Nanobody variants against a DUF4440 domain-containing protein

The target, a DUF4440 domain-containing protein: MTALSKADVIRNLFAAYLAEDRDAVEGIFAEDFRFTSPFDDRLDKATYFERCWRGSDWIAQHKLERIVIDGDTAIVTYRCVATDGKSFRNTEIMAFDGERIAAIEVYFGAAYRDGEFVPLPAG

The starting nanobody, numbered sequentially along its chain: QLQLVESGGGLVQAGGSLRLSCTASGSAGLMGWFRQGPGKEREFVASIFWSNGGTYYVDSVKGRFTISRDNAKNTLYLQMNSLKSEDTAVYYCAAYTSRKGYPHEHWGKGTRVTVSS

Modelled complex:
């Protein structure tokens, strides 16, 4: 039996997001996990869940379009459709520590609805 | 849901001062103030990054307004000095969070500032 591939861990992470399975997501993250986004500068794990996890799930579906693994780093692009009909594409850079994700850095893509640009952050 | 409640608005004479407050129900990565004057579109006033305290201001308020925060109370402040009639507006608190890879903006209902001559 071999360890889970980094791509499988990433697929599990996004499935856990859709399932709203906070415990599964927390288990995928390393204890020293750090989260970075245009709004967030290296949040620790507890702050990530307090700030970034709250609220009802608003994602209707997502599709992982590309996963590139280079050693302990992964680059993921995905398309997301929100429950309000917005669609967007994001890129995330992930650092692995073994089978756990130690860091995520998010780059937001523009959102569109019915072919028209939706300015970010539009809510 | 992140809730933002502004207070501190009122009527003040030109040259006077006011301090606005915004209490948040939780933390956010970036917070700021916007304003909408009579017959005008909403405009940016000031912002502060919660992690490092970096601040940004629109040119028309630099040197007169100071944005600050109290992390323990999740409260954002705007100290407005040397007020001018053109500062008359409804002032809105805004907060920005990243939720599962997507930006969300949150707004208060606003607090009115009227600067009389």
């Amino acid at each position: 039996m071999t360890a889970l591939s980094k791509a499988d861990v990433i697929r599990n992470l996004f499935a856990a997001y859709l399932a709203e399975d906070r415990d599964a997501v927390e288990g995928i993250f390393a204890e020293d996990f750090r989260f970075t986004s245009p709004f967030d500068d290296r949040l620790d794990k507890a702050t990530y869940f307090e700030r970034c996890w709250r609220g009802s799930d608003w994602i209707a579906q997502h599709k992982l379009e590309r996963i590139v693994i280079d050693g302990d780093t992964a680059i993921v692009t995905y398309r997301c459709v929100a429950t309000d009909g917005k669609s967007f594409r994001n890129t995330e850079i992930m650092a692995f520590d073994g089978e756990r994700i130690a860091a995520i850095e998010v780059y937001f893509g523009a959102a569109y609805r019915d072919g028209e640009f939706v300015p970010l952050p539009a809510g | 849901q992140l809730q933002l409640v502004e207070s501190g608005g009122g009527l003040v004479q030109a040259g006077g001062s006011l301090r606005l407050s915004c209490t948040a129900s939780g933390s956010a990565g970036l917070m700021g103030w916007f304003r909408q004057g009579p017959g005008k579109e909403r405009e940016f006033v000031a912002s502060i990054f919660w992690s490092n305290g970096g601040t940004y201001y629109v040119d028309s308020v630099k040197g007169r307004f100071t944005i600050s925060r109290d992390n323990a109370k999740n409260t954002l402040y705007l100290q407005m000095n040397s007020l001018k009639s053109e500062d008359t507006a409804v002032y809105y608190c805004a907060a920005y969070t990243s939720r599962k890879g997507y930006p969300h903006e949150h707004w208060g209902k606003g607090t009115r500032v009227t600067v009389s001559s």

However plausible they look, all structures and binding effects here are computed predictions, not measurements.

1. The first variant is G29Q/G101Y/Y102L. Binder G29 grazes target F39, D40 and R51, the G101 backbone hydrogen-bonds to target N90, and Y102 rests against target W58, F88 and L120. The mutant is predicted to bind less avidly than the start, which remains the working design. No reliable bound arrangement emerges. The glycine sites may lack room for side chains, but no single mutation can be blamed.

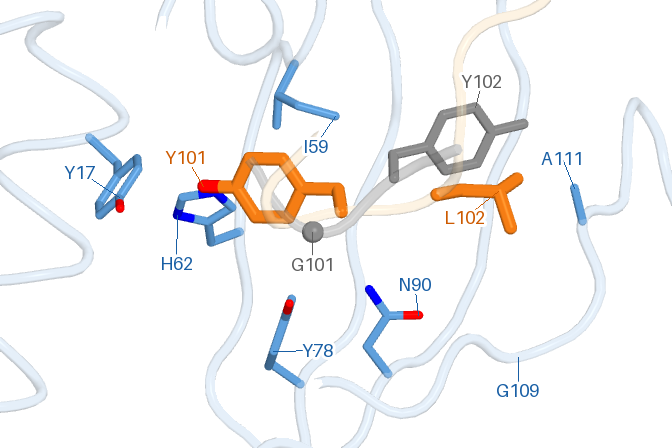
G101Y and Y102L near target Y17, Y78 and N90, with old side chains gray, new ones orange and target residues blue. These views use one predicted model apiece and draw its polar contacts as dashes; the description keeps to bonds found in a majority of the models.

2. R99I/K100Y replaces an arginine lying against target R54 and W58 and a lysine touching target W53 and I59. Under these mutations the modelled interface becomes stronger, and this is now the working design. The binder shifts: I99 adds target C52, while Y100 meets target Y17, W53, G55 and S56 and hydrogen-bonds to the C52 and G55 backbones. Binder Y102 gains target F14, I59 and Y78. Removing a positive charge beside target R54 may help, though the two effects are not separated.

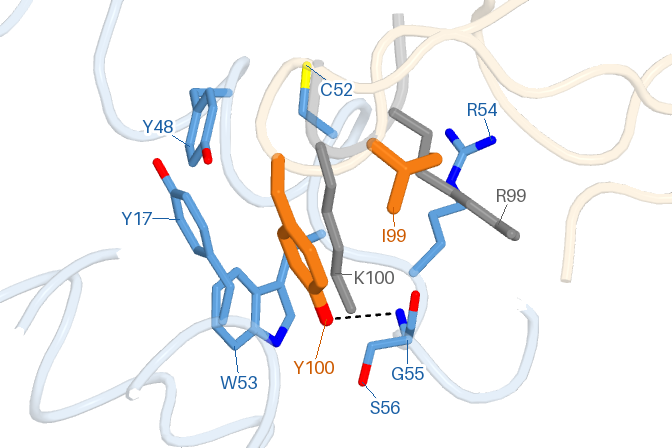
R99I and K100Y with target Y17, C52, W53 and R54.

3. G29M alters only the glycine that skims target F39, D40 and R51. With methionine present, the binder's hold is expected to loosen greatly, so G29 stays. The complex cannot be modelled with confidence. The position may be too cramped for a long side chain, or may need glycine's backbone flexibility.

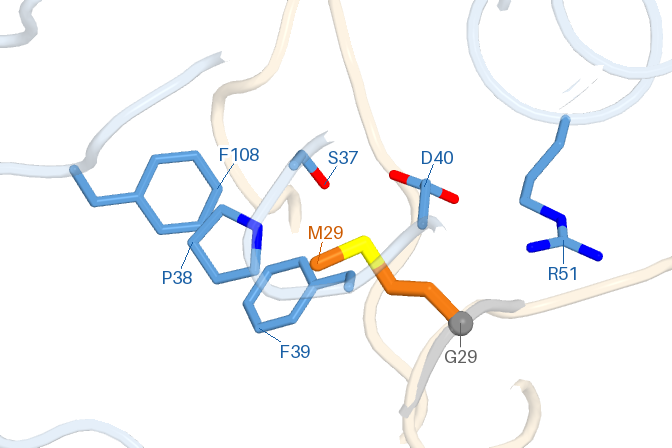
G29M laid onto the earlier design's pose, near target F39, D40 and R51.

4. Y100H shrinks the ring that sits among target Y17, W53, G55 and S56. The mutant is predicted to bind about as well as the working design, which keeps Y100. Histidine retains most of that packing, adds target I59, and trades the hydrogen bonds to target C52 and G55 for one to the R54 backbone. The two rings seem to fill the site comparably.

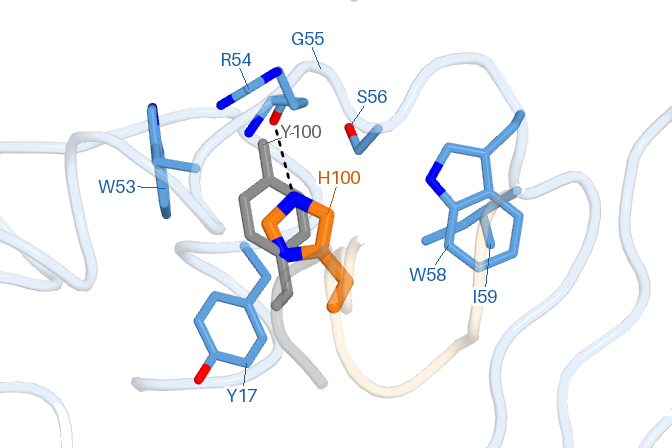
Y100H among target Y17, W53, R54 and S56.

5. A28K/T97Y enlarges two residues in faint contact with target R51, with T97 also near target F39 and R54. Under this pair the computed interface becomes much weaker, and both are dropped. There is no dependable pose to inspect. Repulsion between lysine and the target's arginines is one possibility, and crowding by tyrosine is another.

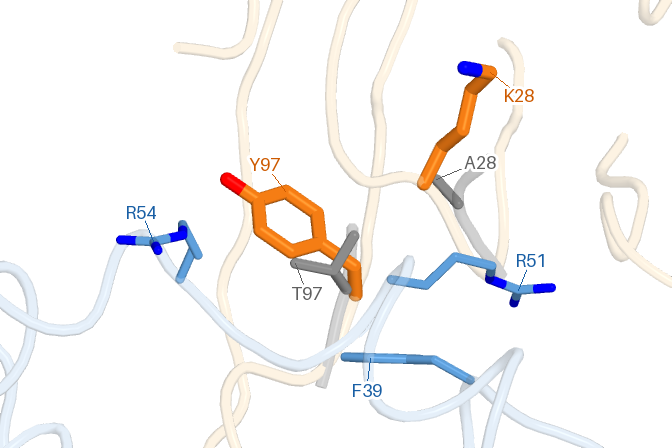
A28K and T97Y beside target F39, R51 and R54.

6. S98I replaces a serine that touches target F35 and hydrogen-bonds to target S37 and D40. With isoleucine present, the hold is predicted to loosen, so the working design is unchanged. I98 contacts target F35, S37, F39 and F108 but makes neither hydrogen bond, and binder Y100 and Y102 lose contacts too. Extra nonpolar packing apparently does not repay the loss of the hydroxyl.

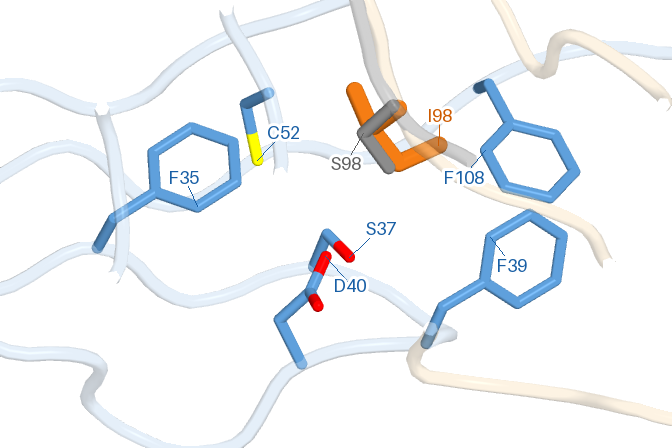
S98I with target F35, S37, D40 and F108.

7. In A28D/F49Y/Y100L, binder A28 and F49 only brush target R51 and P38, respectively, whereas Y100 is well seated against target Y17 and W53. This mutant is expected to bind far less avidly than the working design and is set aside. It has no trustworthy placement on the target, so contacts cannot tell us which mutation is responsible.

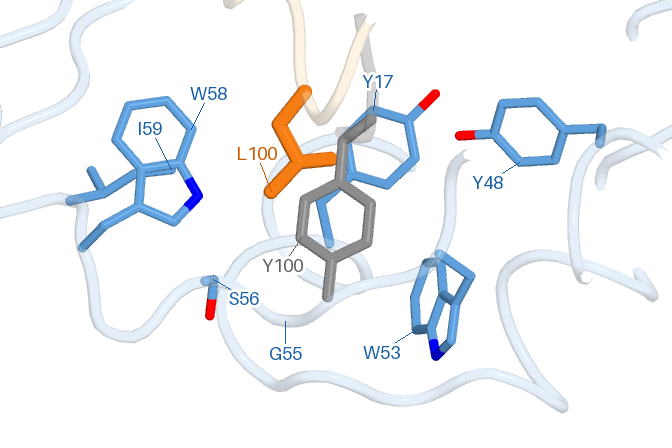
Y100L near target Y17, W53, G55 and S56.

8. S98T/Y100K/Y102V changes the serine bonded to target S37 and D40, the tyrosine against target Y17 and W53, and a second tyrosine that lies among target F14, W58, I59, Y78, C80 and F88 and bonds to H62. Under these mutations the predicted interface becomes stronger, giving a new working design. T98 keeps both hydrogen bonds and adds target F108. K100 forms a salt bridge with target E20 and hydrogen bonds with target R54, S56 and H62. V102 still covers target W58, I59, C80 and F88. Added packing and charge pairing may both contribute.

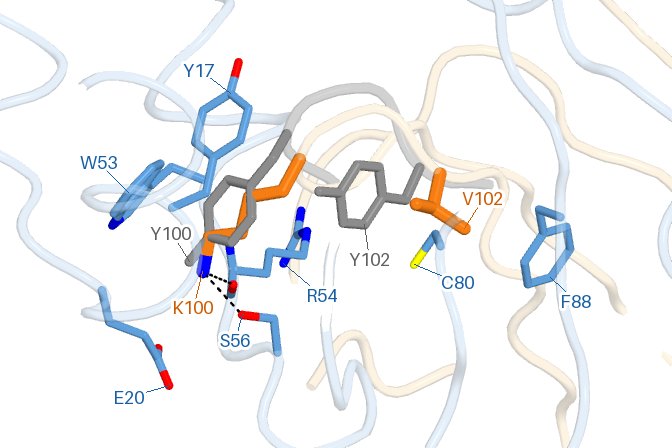
Y100K and Y102V with target E20, W53, C80 and F88.

9. P103T replaces a proline nestled against target F39, F88 and F108. With threonine present, the modelled hold loosens sharply, and P103 is retained. Threonine still reaches target F39 and F108 but loses F88. Proline's nonpolar ring probably suits this aromatic cluster better, and its rigidity may shape the loop.

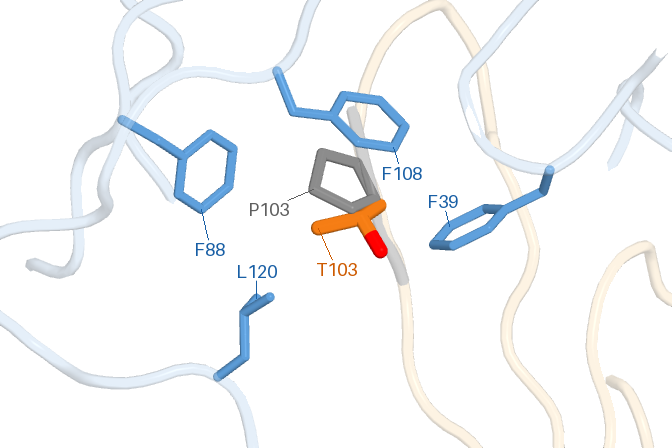
P103T among target F39, F88, F108 and L120.

10. V102Q/P103L changes that proline along with the valine on target W58, I59, C80 and F88. The mutant is predicted to bind much less avidly than the working design and is not kept. Q102 preserves the valine's contacts and adds a hydrogen bond to target Y78, while L103 exchanges target F88 for L120. Losing proline is the likelier cause, given variant 9, but a polar glutamine in nonpolar surroundings may also be costly.

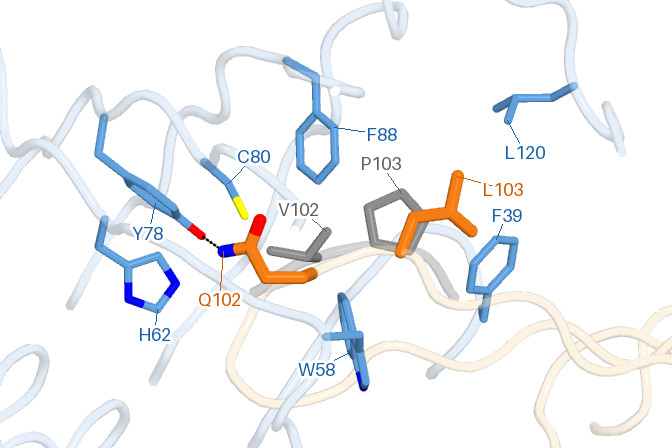
V102Q and P103L with target F39, Y78, F88 and L120.

11. G26D/L30W/S47A alters a leucine resting on target F39, plus G26 and S47, which scarcely reach target R54 and G123, respectively. Under this combination the interface is expected to become far weaker, and none of it is carried forward. The binding geometry is uncertain. Tryptophan may be too large for the leucine's place, but that is only a guess.

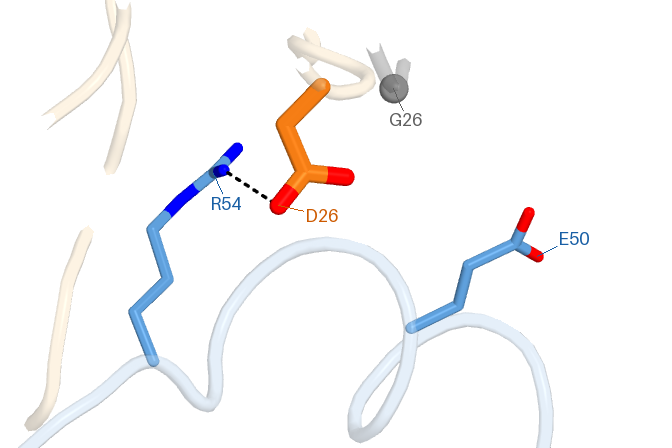
G26D near target E50 and R54.

12. K100Y removes the lysine that pairs with target E20 and lies along target Y17, W53 and S56. With tyrosine present, the computed hold loosens, so K100 stays. The ring contacts target Y17, W53 and I59, but the salt bridge and the hydrogen bond to S56 disappear. This single change suggests that lysine helps in variant 8 and that R99I drives the gain in variant 2, although the surrounding sequence differs.

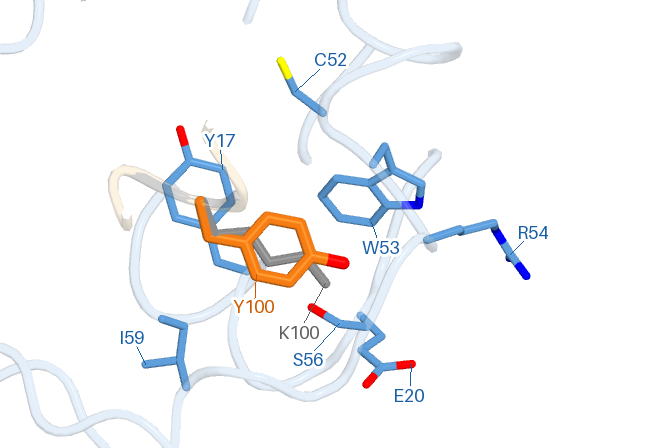
K100Y with target Y17, E20, W53 and S56.

13. L30P/Y56F/G101I changes the leucine on target F39, a tyrosine on target G123, and a glycine whose backbone bonds to target Y78 and N90. The mutant is predicted to bind far less avidly, and the working design stands. P30 still touches target F39, but F56 has no stable partner. I101 gains packing against target Y17, I59 and Y78 while losing the hydrogen bond to Y78. Binder T98 and I99 also shed contacts, perhaps because added bulk distorts the loop.

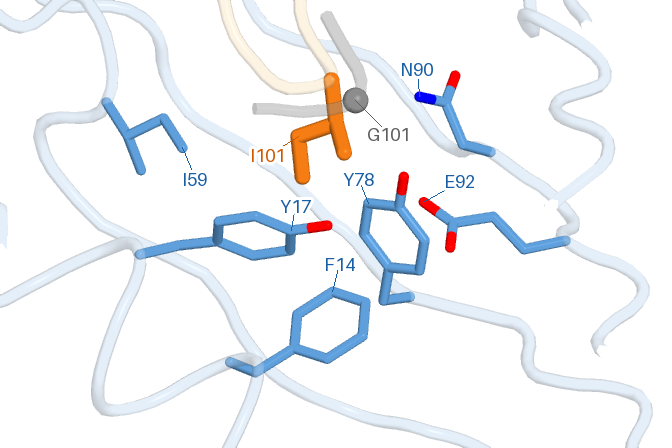
G101I among target Y17, I59, Y78 and N90.

14. S27N/W50F replaces a serine hydrogen-bonded to target R51 and R54, and a tryptophan just within reach of target R51. Under this pair the modelled interface becomes weaker, so neither is adopted. N27 keeps only the bond to target R51, and F50 settles against that same arginine. Binder I99 loses target R54, and K100 loses its salt bridge, suggesting that the disturbance spreads between loops.

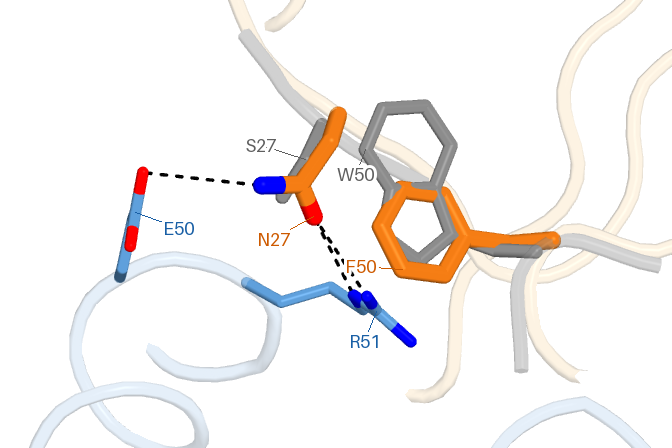
S27N and W50F beside target E50 and R51.

15. K100H exchanges the lysine that links to target E20, R54, S56 and H62. With histidine present, the hold is expected to loosen, and lysine remains. H100 lies against target Y17, W53, S56 and I59 but makes none of those polar links. A shorter, mostly uncharged side chain presumably fills the space without replacing lysine's charged tip.

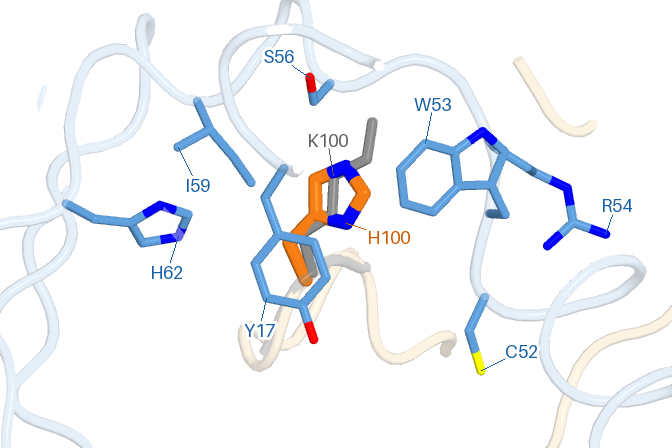
K100H with target Y17, W53, S56 and H62.

16. K100H/H104L combines the same exchange with a mutation of the histidine resting on target W58. The mutant is predicted to bind less avidly than the working design and is discarded. H100 again lacks the salt bridge. L104 maintains contact with target W58, though binder V102 loses it. Since K100H alone is unfavorable, the leucine's own effect is unclear.

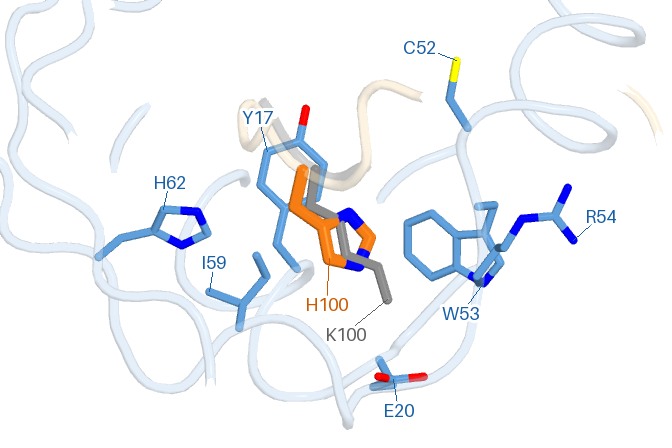
K100H near target Y17, E20, W53 and H62.

17. H104Y places a larger ring where histidine meets target W58. Under this mutation the computed interface becomes weaker, so H104 stays. Tyrosine touches the same tryptophan, while binder K100 gains target I59 and loses its hydrogen bond to the target R54 backbone. These small differences do not clearly explain the result.

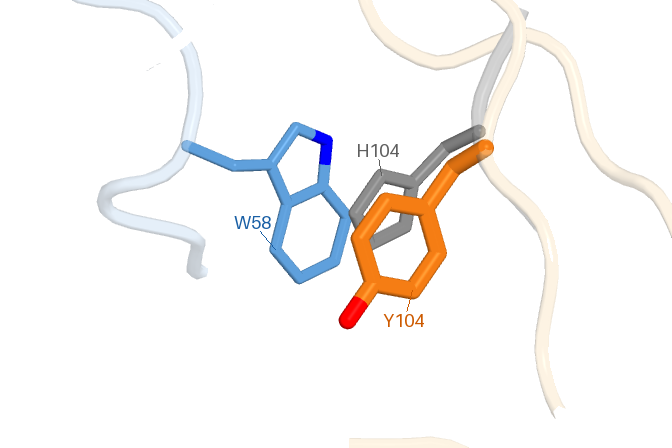
H104Y beside target W58.

18. S51D puts a negative charge on a binder position that lightly touches target D41. With aspartate present, the hold is predicted to tighten, and the mutation joins the working design. Binder D51 forms a salt bridge with target R51, rests against target D41 and hydrogen-bonds to its backbone. These gains appear to outweigh the like charge of nearby target D40.

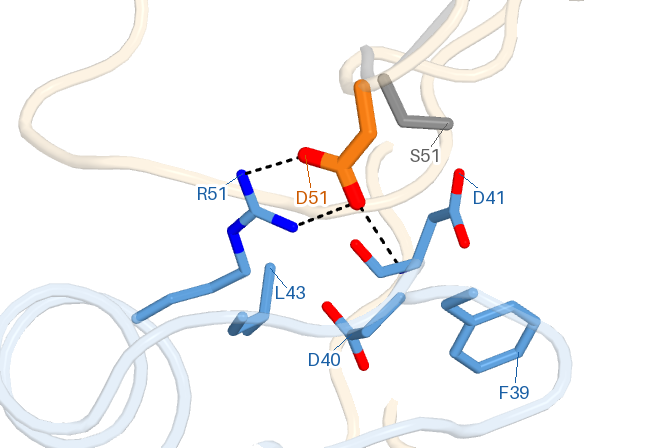
S51D with target D40, D41 and R51.

The best design overall carries S51D/S98T/R99I/Y102V relative to the start. It has a confidently modelled interface and is predicted to bind far better than the starting nanobody.

Its sequence: QLQLVESGGGLVQAGGSLRLSCTASGSAGLMGWFRQGPGKEREFVASIFWDNGGTYYVDSVKGRFTISRDNAKNTLYLQMNSLKSEDTAVYYCAAYTTIKGVPHEHWGKGTRVTVSS

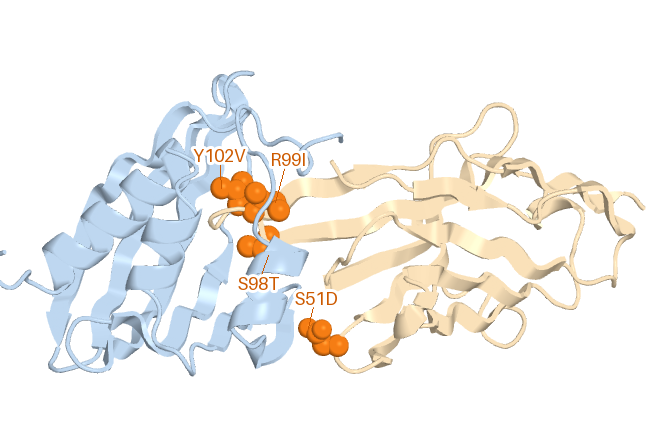
The whole final complex, with the target pale blue, the binder pale orange and side chains that differ from the start as orange spheres.

The predictions favor an interface carried mainly by binder positions 98 to 104. Position 98 suits a small hydroxyl side chain that bonds to target S37 and D40, and 99 suits a nonpolar one against target C52, R54 and W58. At 100, lysine is preferred to tyrosine or histidine, probably because it both lies along target Y17 and W53 and reaches E20. Glycine at 101 offers its backbone to target Y78 and N90. A compact valine suffices at 102, proline is strongly favored at 103 against the target's phenylalanines, and histidine is preferred to tyrosine at 104. Outside this loop, binder S27 and D51 give target R51 polar and acidic partners, while L30 covers target F39.

The predictions argue against enlarging binder G29, replacing P103, or giving up the hydroxyl at 98 or the charge at 100. Larger residues at 26, 28, 30, 97 and 101 also look risky, though they appear only in combined mutations. Extra packing alone is a poor guide: in these models, the target favors a binder that fits its aromatic surfaces while keeping the neighboring hydrogen bonds and salt bridges.